# Substitutions in a nanobody designed against a streptococcal DNA alkylation repair enzyme

The target was a DNA alkylation repair enzyme from Streptococcus, or possibly one domain of it.

Target sequence: MSLADLLEELEAAKDLEKAGPMEAYMRNQFPFLGIVAPERNALYKKYFPSAKKAKVIDWAFVETCWEKEPREYQYVAANYLKAMQSYLTESDLPNLSVWS

Starting nanobody sequence: QVQLVESGGGSVQAGGSLRLSCVASGDFKSFIILGWFRQAPGKEREGVAALIVAIGSTYYADSVKGRFTVSLDNAKNTVYLQMNSLKPEDTALYYCAALVIDDDDDDDTWVRIYWGQGTQVTVSA

Predicted starting complex, target first:
Amino acid sequence: MSLADLLEELEAAKDLEKAGPMEAYMRNQFPFLGIVAPERNALYKKYFPSAKKAKVIDWAFVETCWEKEPREYQYVAANYLKAMQSYLTESDLPNLSVWS
Amino acid sequence: QVQLVESGGGSVQAGGSLRLSCVASGDFKSFIILGWFRQAPGKEREGVAALIVAIGSTYYADSVKGRFTVSLDNAKNTVYLQMNSLKPEDTALYYCAALVIDDDDDDDTWVRIYWGQGTQVTVSA
């Protein structure tokens, strides 16, 4: 189960009726897919165990999420880093620029 | 919100030492990475030293290895940079940076980088 499949499943679950209120709550500063936290948490539980087996942070995945406009992608990237933080090594530190 | 305040900069002759401090305050869950960056006139900002909080691992730029030491005092939320055997090339504005897990209300996890205002280090020949 790949992290790319996670993003495809996330995109497929978008819900314009939920997206509107979420965007209004954030003062229309960000577009949203309409994927609420319980649905996102289910995706994390499904996909992150396989990612943890690699024991290496996929920075390309983080960057991909961070560059997308809908806010849920940034939530996915943040939860991924939270889940993977024990696998950070000194060789990962040059990748700090993707966080700005 | 997290605030980072650096101190300890100043002027020193080559071969000297300085200890920079960065006090972190505010509302946060945990640090992922605490680090020091620097920017010299006419150059891009570069990473100097960092600490991965969960495992205690450290990173140093090649130019400072063996001379600089990064450390954390969890009780005071303070990260330090001990700089020994300073060289004129170390002259720069030094910034503290923190990558923080900053959970929003209840459900949302967010990761955010915070920067201090910087403290000047000047090393004369």

All structures were generated computationally, and effects on binding were predicted from those interfaces rather than measured.

## Round 1: I101F

I101F, in the binder's CDR3, scored far above the starting design, for which no reliable binding mode had been found. Phe101 packed against target Leu81, Lys82 and Gln85. The broad aromatic ring probably covered this helical surface better than isoleucine, giving the loop an anchor. This variant became the template.

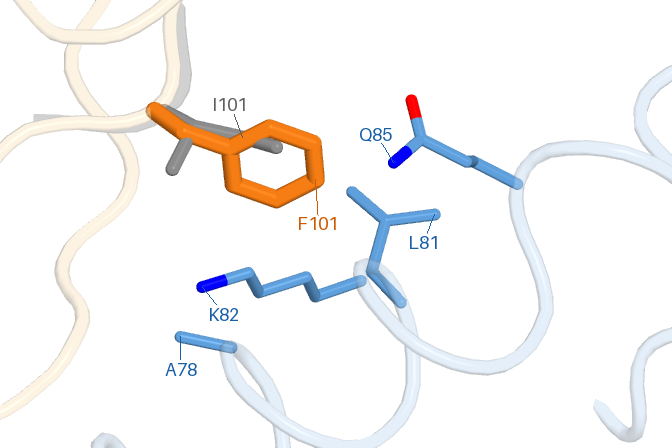
I101F beside target Leu81, Lys82 and Gln85, with the old side chain in gray, the new one in orange and target residues in blue. The close-ups each come from a single predicted structure, whose polar contacts are dashed; a bond that most other predictions lack is treated as absent in the text.

## Round 2: D107R+T109A

The CDR3 pair D107R+T109A was predicted to be strongly deleterious and was discarded. Binder Asp107 had only grazed target Ala37, whereas Thr109 had rested on target Ala78 and hydrogen-bonded to Asn79. The variant could not be placed reliably on the target. Either the shorter side chain at 109 or the charge reversal at 107 could have been responsible.

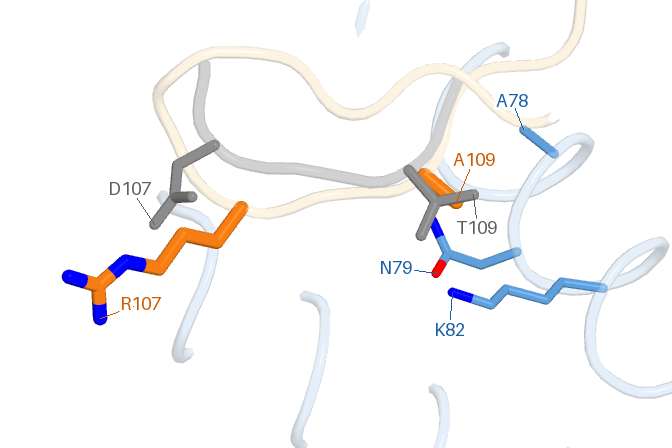
D107R+T109A, shown with target Ala78, Asn79 and Lys82.

## Round 3: Y59A

With Y59A in CDR2, the design scored below the template, which was retained. Alanine still touched target Glu90, as tyrosine had, but presumably buried less surface. Contacts also changed in CDR3: binder Asp105 left target Met26, and binder Thr109 exchanged its interactions with target Ala78 and Asn79 for packing against Lys82.

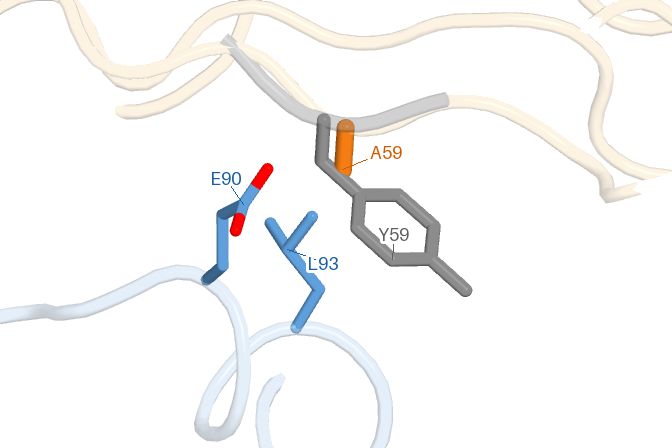
Y59A with target Glu90 and Leu93.

## Round 4: L99Y+D108M

L99Y+D108M, both in CDR3, scored far below the template and was not kept. Binder Leu99 had lain against target Leu96 and Trp99. Binder Asp108 had formed a salt bridge with target Arg40, hydrogen-bonded to Tyr44 and Asn79, and packed against Tyr75. The variant gave no dependable model of the complex, and the effects of the two substitutions could not be separated.

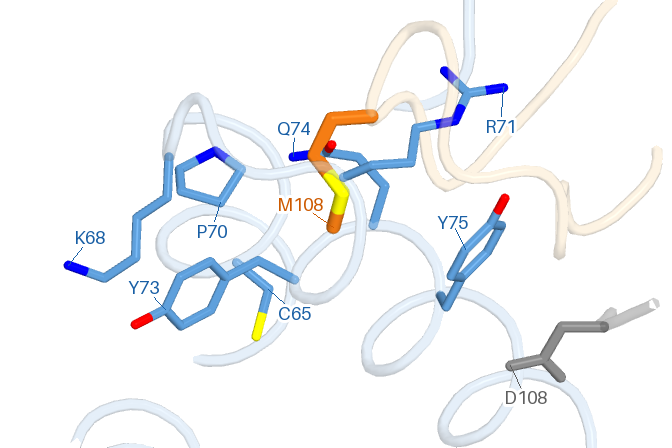
D108M, with the variant superposed on the earlier design's pose, shown with target Lys68, Arg71, Gln74 and Tyr75.

## Round 5: D108Y

The single CDR3 substitution D108Y was predicted to be neutral, and the template stayed unchanged. Tyrosine kept the contact with target Tyr75 but lost the salt bridge to Arg40 and the hydrogen bonds to Tyr44 and Asn79. Binder Asp104 also disengaged from target Arg71 and Tyr75. New contacts may have compensated, including a backbone hydrogen bond between binder Asp107 and target Arg40. An acid at 108 thus appeared dispensable.

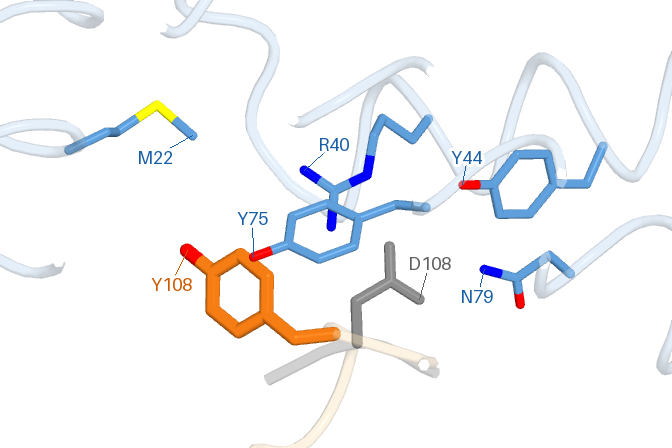
D108Y among target Arg40, Tyr44, Tyr75 and Asn79.

## Round 6: Y59L

Y59L in CDR2 scored about level with the template and was not adopted. Leucine maintained the contact with target Glu90 and reached Thr89. Elsewhere, binder Lys65 gained a salt bridge to target Glu90, but binder Asp62 approached the same negative charge, and some CDR1 and CDR2 packing was lost. Compared with Y59A, the result suggested that position 59 needed bulk more than aromaticity.

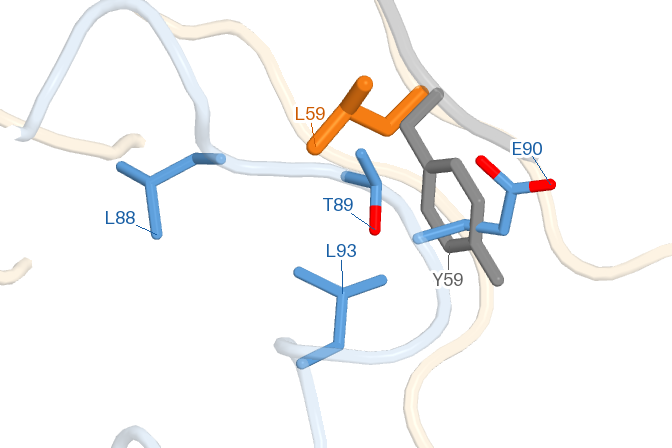
Y59L near target Thr89, Glu90 and Leu93, with the old binder superposed on the new pose.

## Round 7: T109G

A strongly deleterious effect was predicted for T109G in CDR3, so threonine was retained. Glycine removed the side chain at a position that had engaged target Ala78 and Asn79, and the binder no longer had a well-defined placement. Lost packing and greater loop flexibility were both plausible causes. The result also suggested that truncating Thr109 had contributed in round 2.

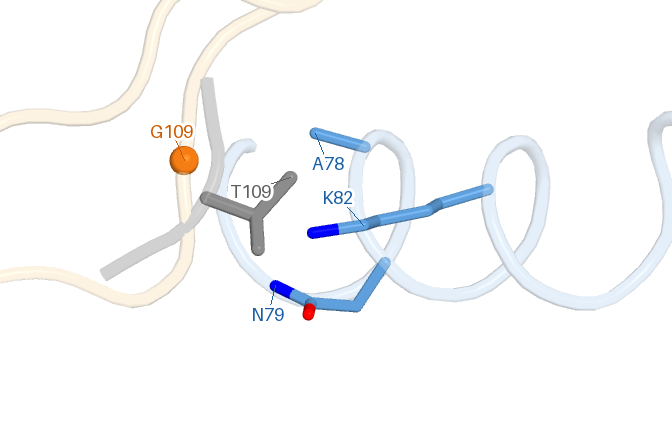
T109G with target Ala78, Asn79 and Lys82.

## Round 8: L99G

The CDR3 variant L99G scored far below the template and was set aside. Without the leucine that had met target Leu96 and Trp99, no convincing complex was obtained. Binder Leu99 probably covered part of this hydrophobic patch, and it may also have supported the base of CDR3.

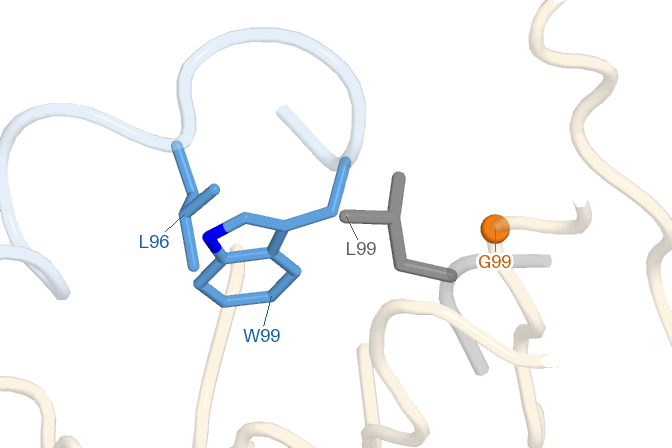
L99G beside target Leu96 and Trp99.

## Round 9: I33Q+D105S+D108S

I33Q+D105S+D108S, spanning CDR1 and CDR3, was predicted to be deleterious and was not carried forward. Binder Ile33 had contacted target Leu88, Leu93 and Leu96; glutamine kept only Leu93 of these, although it gained packing and a hydrogen bond with target Trp99. Binder Ser105 touched target Tyr25 instead of Met26. Binder Ser108 replaced the salt bridge to target Arg40 with a hydrogen bond, and binder Asp106 lost its own bridge to that arginine. A polar residue among the leucines and reduced charge pairing could each have contributed.

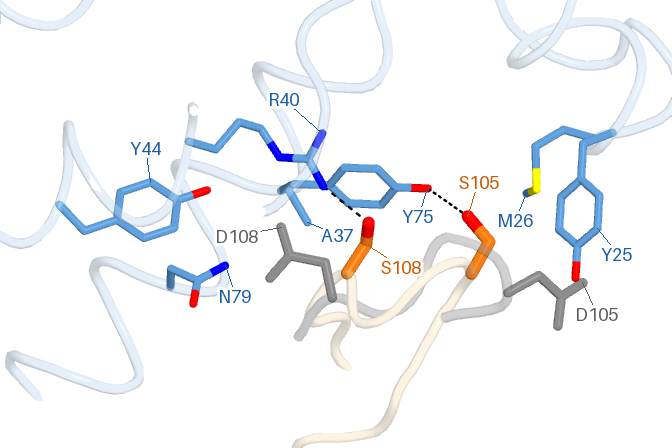
D105S+D108S with target Tyr25, Met26, Arg40 and Tyr75.

## Round 10: I55S+D108E

I55S+D108E, in CDR2 and CDR3 respectively, scored above the template and replaced it. Binder Ile55 had touched target Ser86, whereas serine made no persistent contact. Binder Glu108 preserved the salt bridge to target Arg40 and the packing against Tyr75, without aspartate's hydrogen bonds. Binder Thr109 gained target Lys82, but other contacts lapsed, including that of binder Asp105 with target Met26. These changes did not clearly explain the gain, and neither substitution was tested alone.

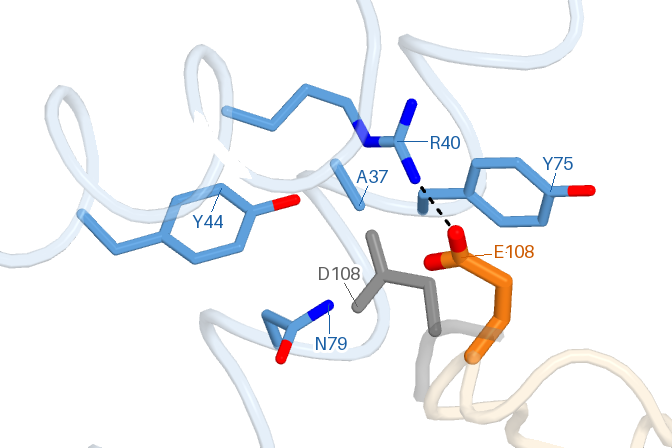
D108E among target Arg40, Tyr44, Tyr75 and Asn79.

## Round 11: I52T

In CDR2, I52T was predicted to be deleterious, leaving the template as it was. Isoleucine had packed against target Leu88 and Thr89, while threonine found no lasting partner. The binder shifted, separating its Ala50 and Tyr59 from target Leu93 and its Ile33 from target Leu96. A hydroxyl group was probably a poor match for this largely nonpolar surface.

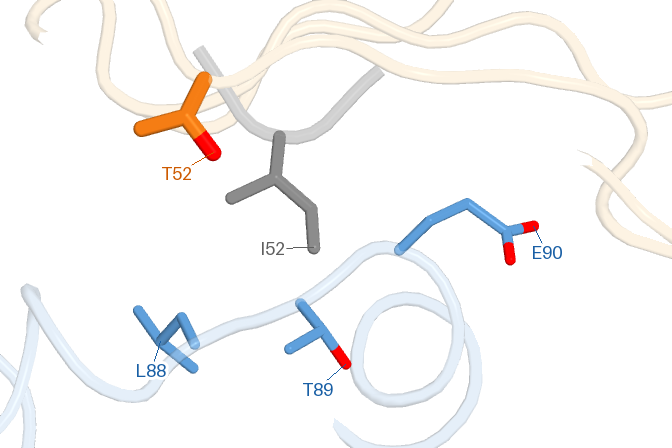
I52T with target Leu88, Thr89 and Glu90.

## Round 12: E108R

The CDR3 charge reversal E108R scored far below the template and was rejected. Arginine still lay against target Tyr75, but the salt bridge to Arg40 was gone. Binder Phe101 also lost target Gln85, and binder Thr109 lost target Asn79 and Lys82. Because uncharged tyrosine had been tolerated at 108, repulsion from target Arg40 was a likelier explanation than the missing salt bridge alone.

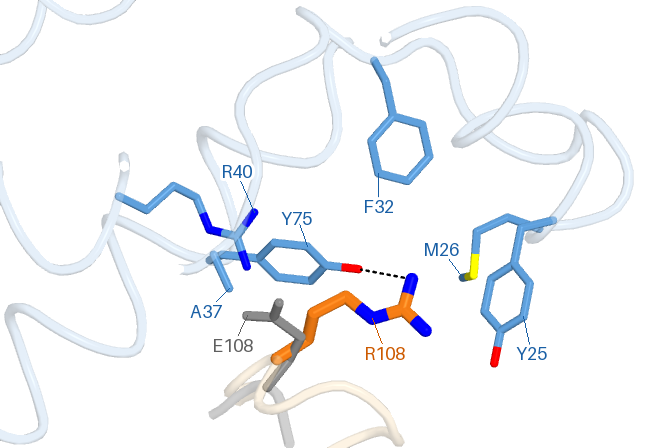
E108R shown with target Ala37, Arg40 and Tyr75.

## Round 13: I113S

I113S, near the end of CDR3, scored below the template, so isoleucine stayed. It had contacted target Trp99 and Ser100, whereas serine had no consistent contact, and nearby binder Val111 parted from target Leu81. The small polar side chain was probably unable to cover the target's tryptophan.

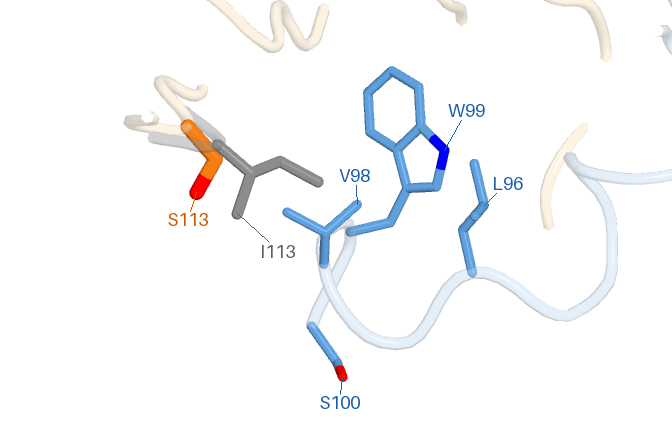
I113S near target Val98, Trp99 and Ser100.

## Round 14: L99K

The prediction for L99K in CDR3 was strongly deleterious, and the template was kept. Leucine's packing against target Trp99 gave way to a hydrogen bond with the backbone of target Leu96. Binder Ile33 and Phe37 picked up the tryptophan, but contacts elsewhere with target Trp66, Lys82 and Leu93 were lost. The hydrogen bond probably could not repay the cost of placing a charge in hydrophobic surroundings.

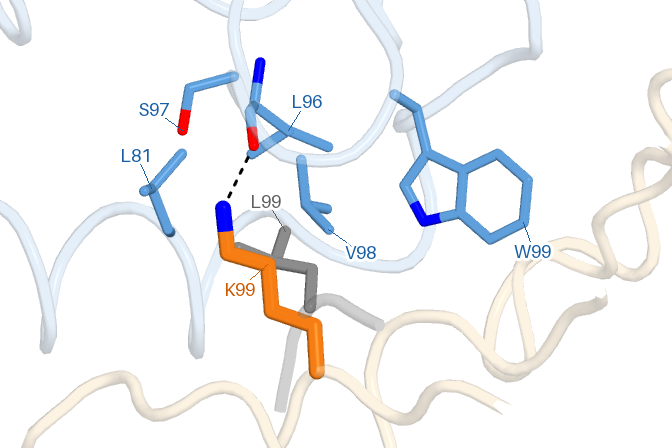
L99K beside target Leu96, Val98 and Trp99.

## Round 15: D105A

D105A in CDR3 was predicted to be beneficial and entered the template. Aspartate had made no stable contact in the preceding template, while alanine packed against target Met26. The gain came even though binder Thr109 lost its interactions with target Asn79 and Lys82. A methyl group likely suited the methionine better than an unpaired carboxylate, which is costly to remove from water.

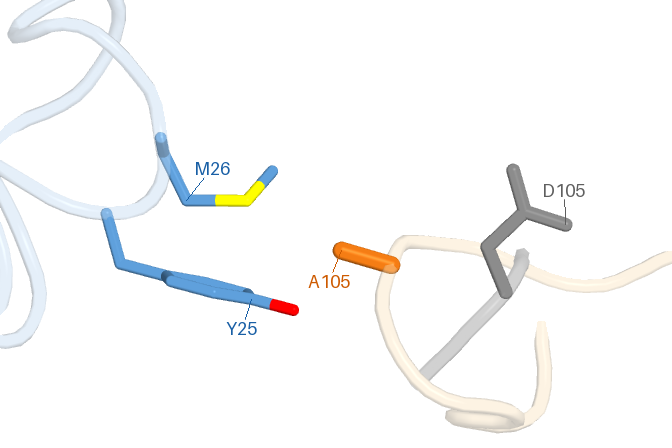
D105A with target Tyr25 and Met26.

## Round 16: I33A

The CDR1 truncation I33A scored far below the template and was dropped. Isoleucine had spanned target Leu88, Leu93 and Leu96, but alanine only just reached Leu93. Neighbouring contacts rearranged, and binder Ala105 and Asp106 lost target Met26 and Tyr25, respectively. In keeping with round 9, the leucine cluster appeared to need a sizeable hydrophobic partner.

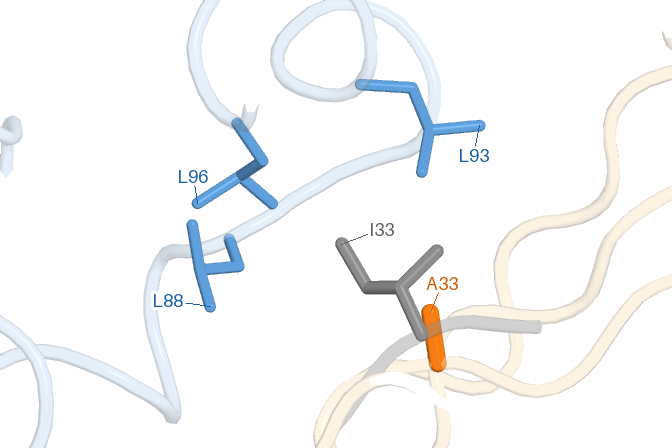
I33A with target Leu88, Leu93 and Leu96.

## Round 17: E108D+V111L+I113P

Together, the CDR3 substitutions E108D+V111L+I113P were predicted to be strongly deleterious, and none was kept. Binder Asp108 preserved glutamate's interactions with target Arg40 and Tyr75. Binder Leu111 retained target Ala78 but lost valine's contacts with Leu81 and Trp99, and binder Pro113 lost target Ser100. The lost packing pointed toward positions 111 and 113, where proline may also have distorted the backbone, but no single cause was isolated.

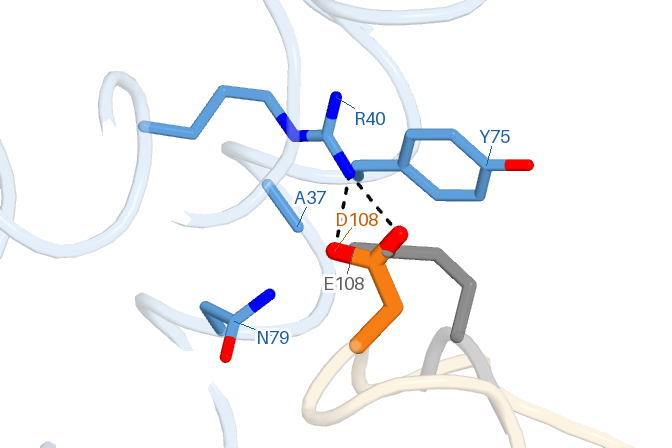
E108D among target Arg40, Tyr75 and Asn79.

## Round 18: Y59F

A neutral effect was predicted for Y59F in CDR2, and the template kept tyrosine. Both rings packed against target Glu90 and Leu93, so the hydroxyl appeared to add little. This agreed with the earlier tolerance of leucine and the penalty for alanine.

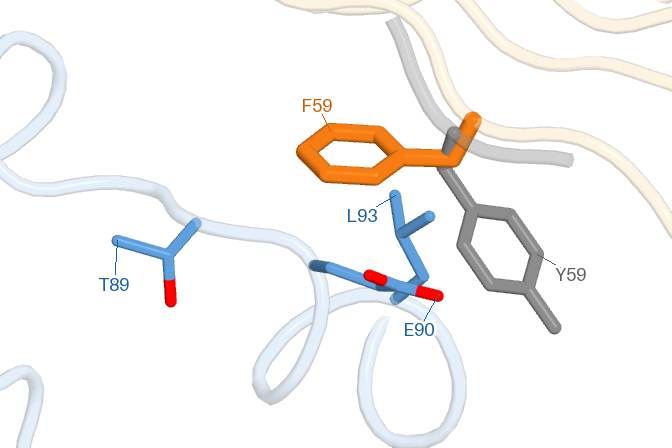
Y59F beside target Thr89, Glu90 and Leu93.

## Round 19: I52A+T109L+W110I

I52A+T109L+W110I, across CDR2 and CDR3, scored above the template and was adopted. Binder Ala52 contacted target Leu88 and Leu93 in place of Leu88 and Thr89, and unlike the earlier threonine it kept the site nonpolar. Binder Leu109 extended from target Ala78 to Asn79 and Lys82. Binder Ile110 retained target Tyr75 but gave up tryptophan's contacts with Trp66, Arg71 and Gln74.

Target Trp99 lost binder Leu99 but gained binder Ile33 and Phe37, and its backbone accepted a hydrogen bond from binder Arg45. Improved packing there and along the target helix may have outweighed the losses, although no individual substitution could be credited.

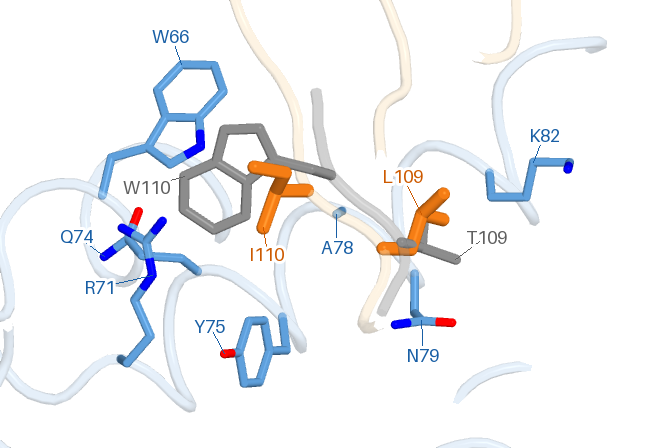
T109L+W110I with target Trp66, Arg71, Tyr75, Ala78, Asn79 and Lys82.

## Final design and predicted preferences of the target

The best design came from round 19 and carried I52A+I55S+I101F+D105A+D108E+T109L+W110I. It scored far above the starting nanobody, and its interface was predicted with confidence.

Final sequence: QVQLVESGGGSVQAGGSLRLSCVASGDFKSFIILGWFRQAPGKEREGVAALAVASGSTYYADSVKGRFTVSLDNAKNTVYLQMNSLKPEDTALYYCAALVFDDDADDELIVRIYWGQGTQVTVSA

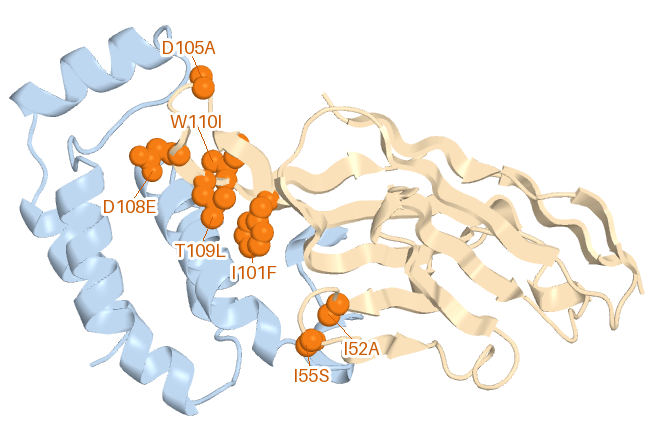
The final complex, with the target in pale blue, the binder in pale orange and side chains that differ from the start as orange spheres.

The predictions favored hydrophobic coverage of two target surfaces. On the helix from Ala78 to Gln85, binder Phe101 gave the largest gain, and position 109 accepted threonine or leucine. On the patch from Leu88 to Ser100, the favored binder residues were the aliphatic Ile33, Leu99 and Ile113, with a nonpolar residue at 52 and tyrosine, phenylalanine or leucine at 59. Framework residues Phe37 and Trp115 also covered target Trp99 in the final model, though neither was varied.

Elsewhere, the predictions favored alanine at binder position 105, facing target Met26, and an acid or tyrosine at 108, near target Arg40 and Tyr75. They disfavored a positive charge at binder positions 99 or 108, glycine at 99 or 109, alanine at 33 or 59, and small polar side chains at 52 or 113.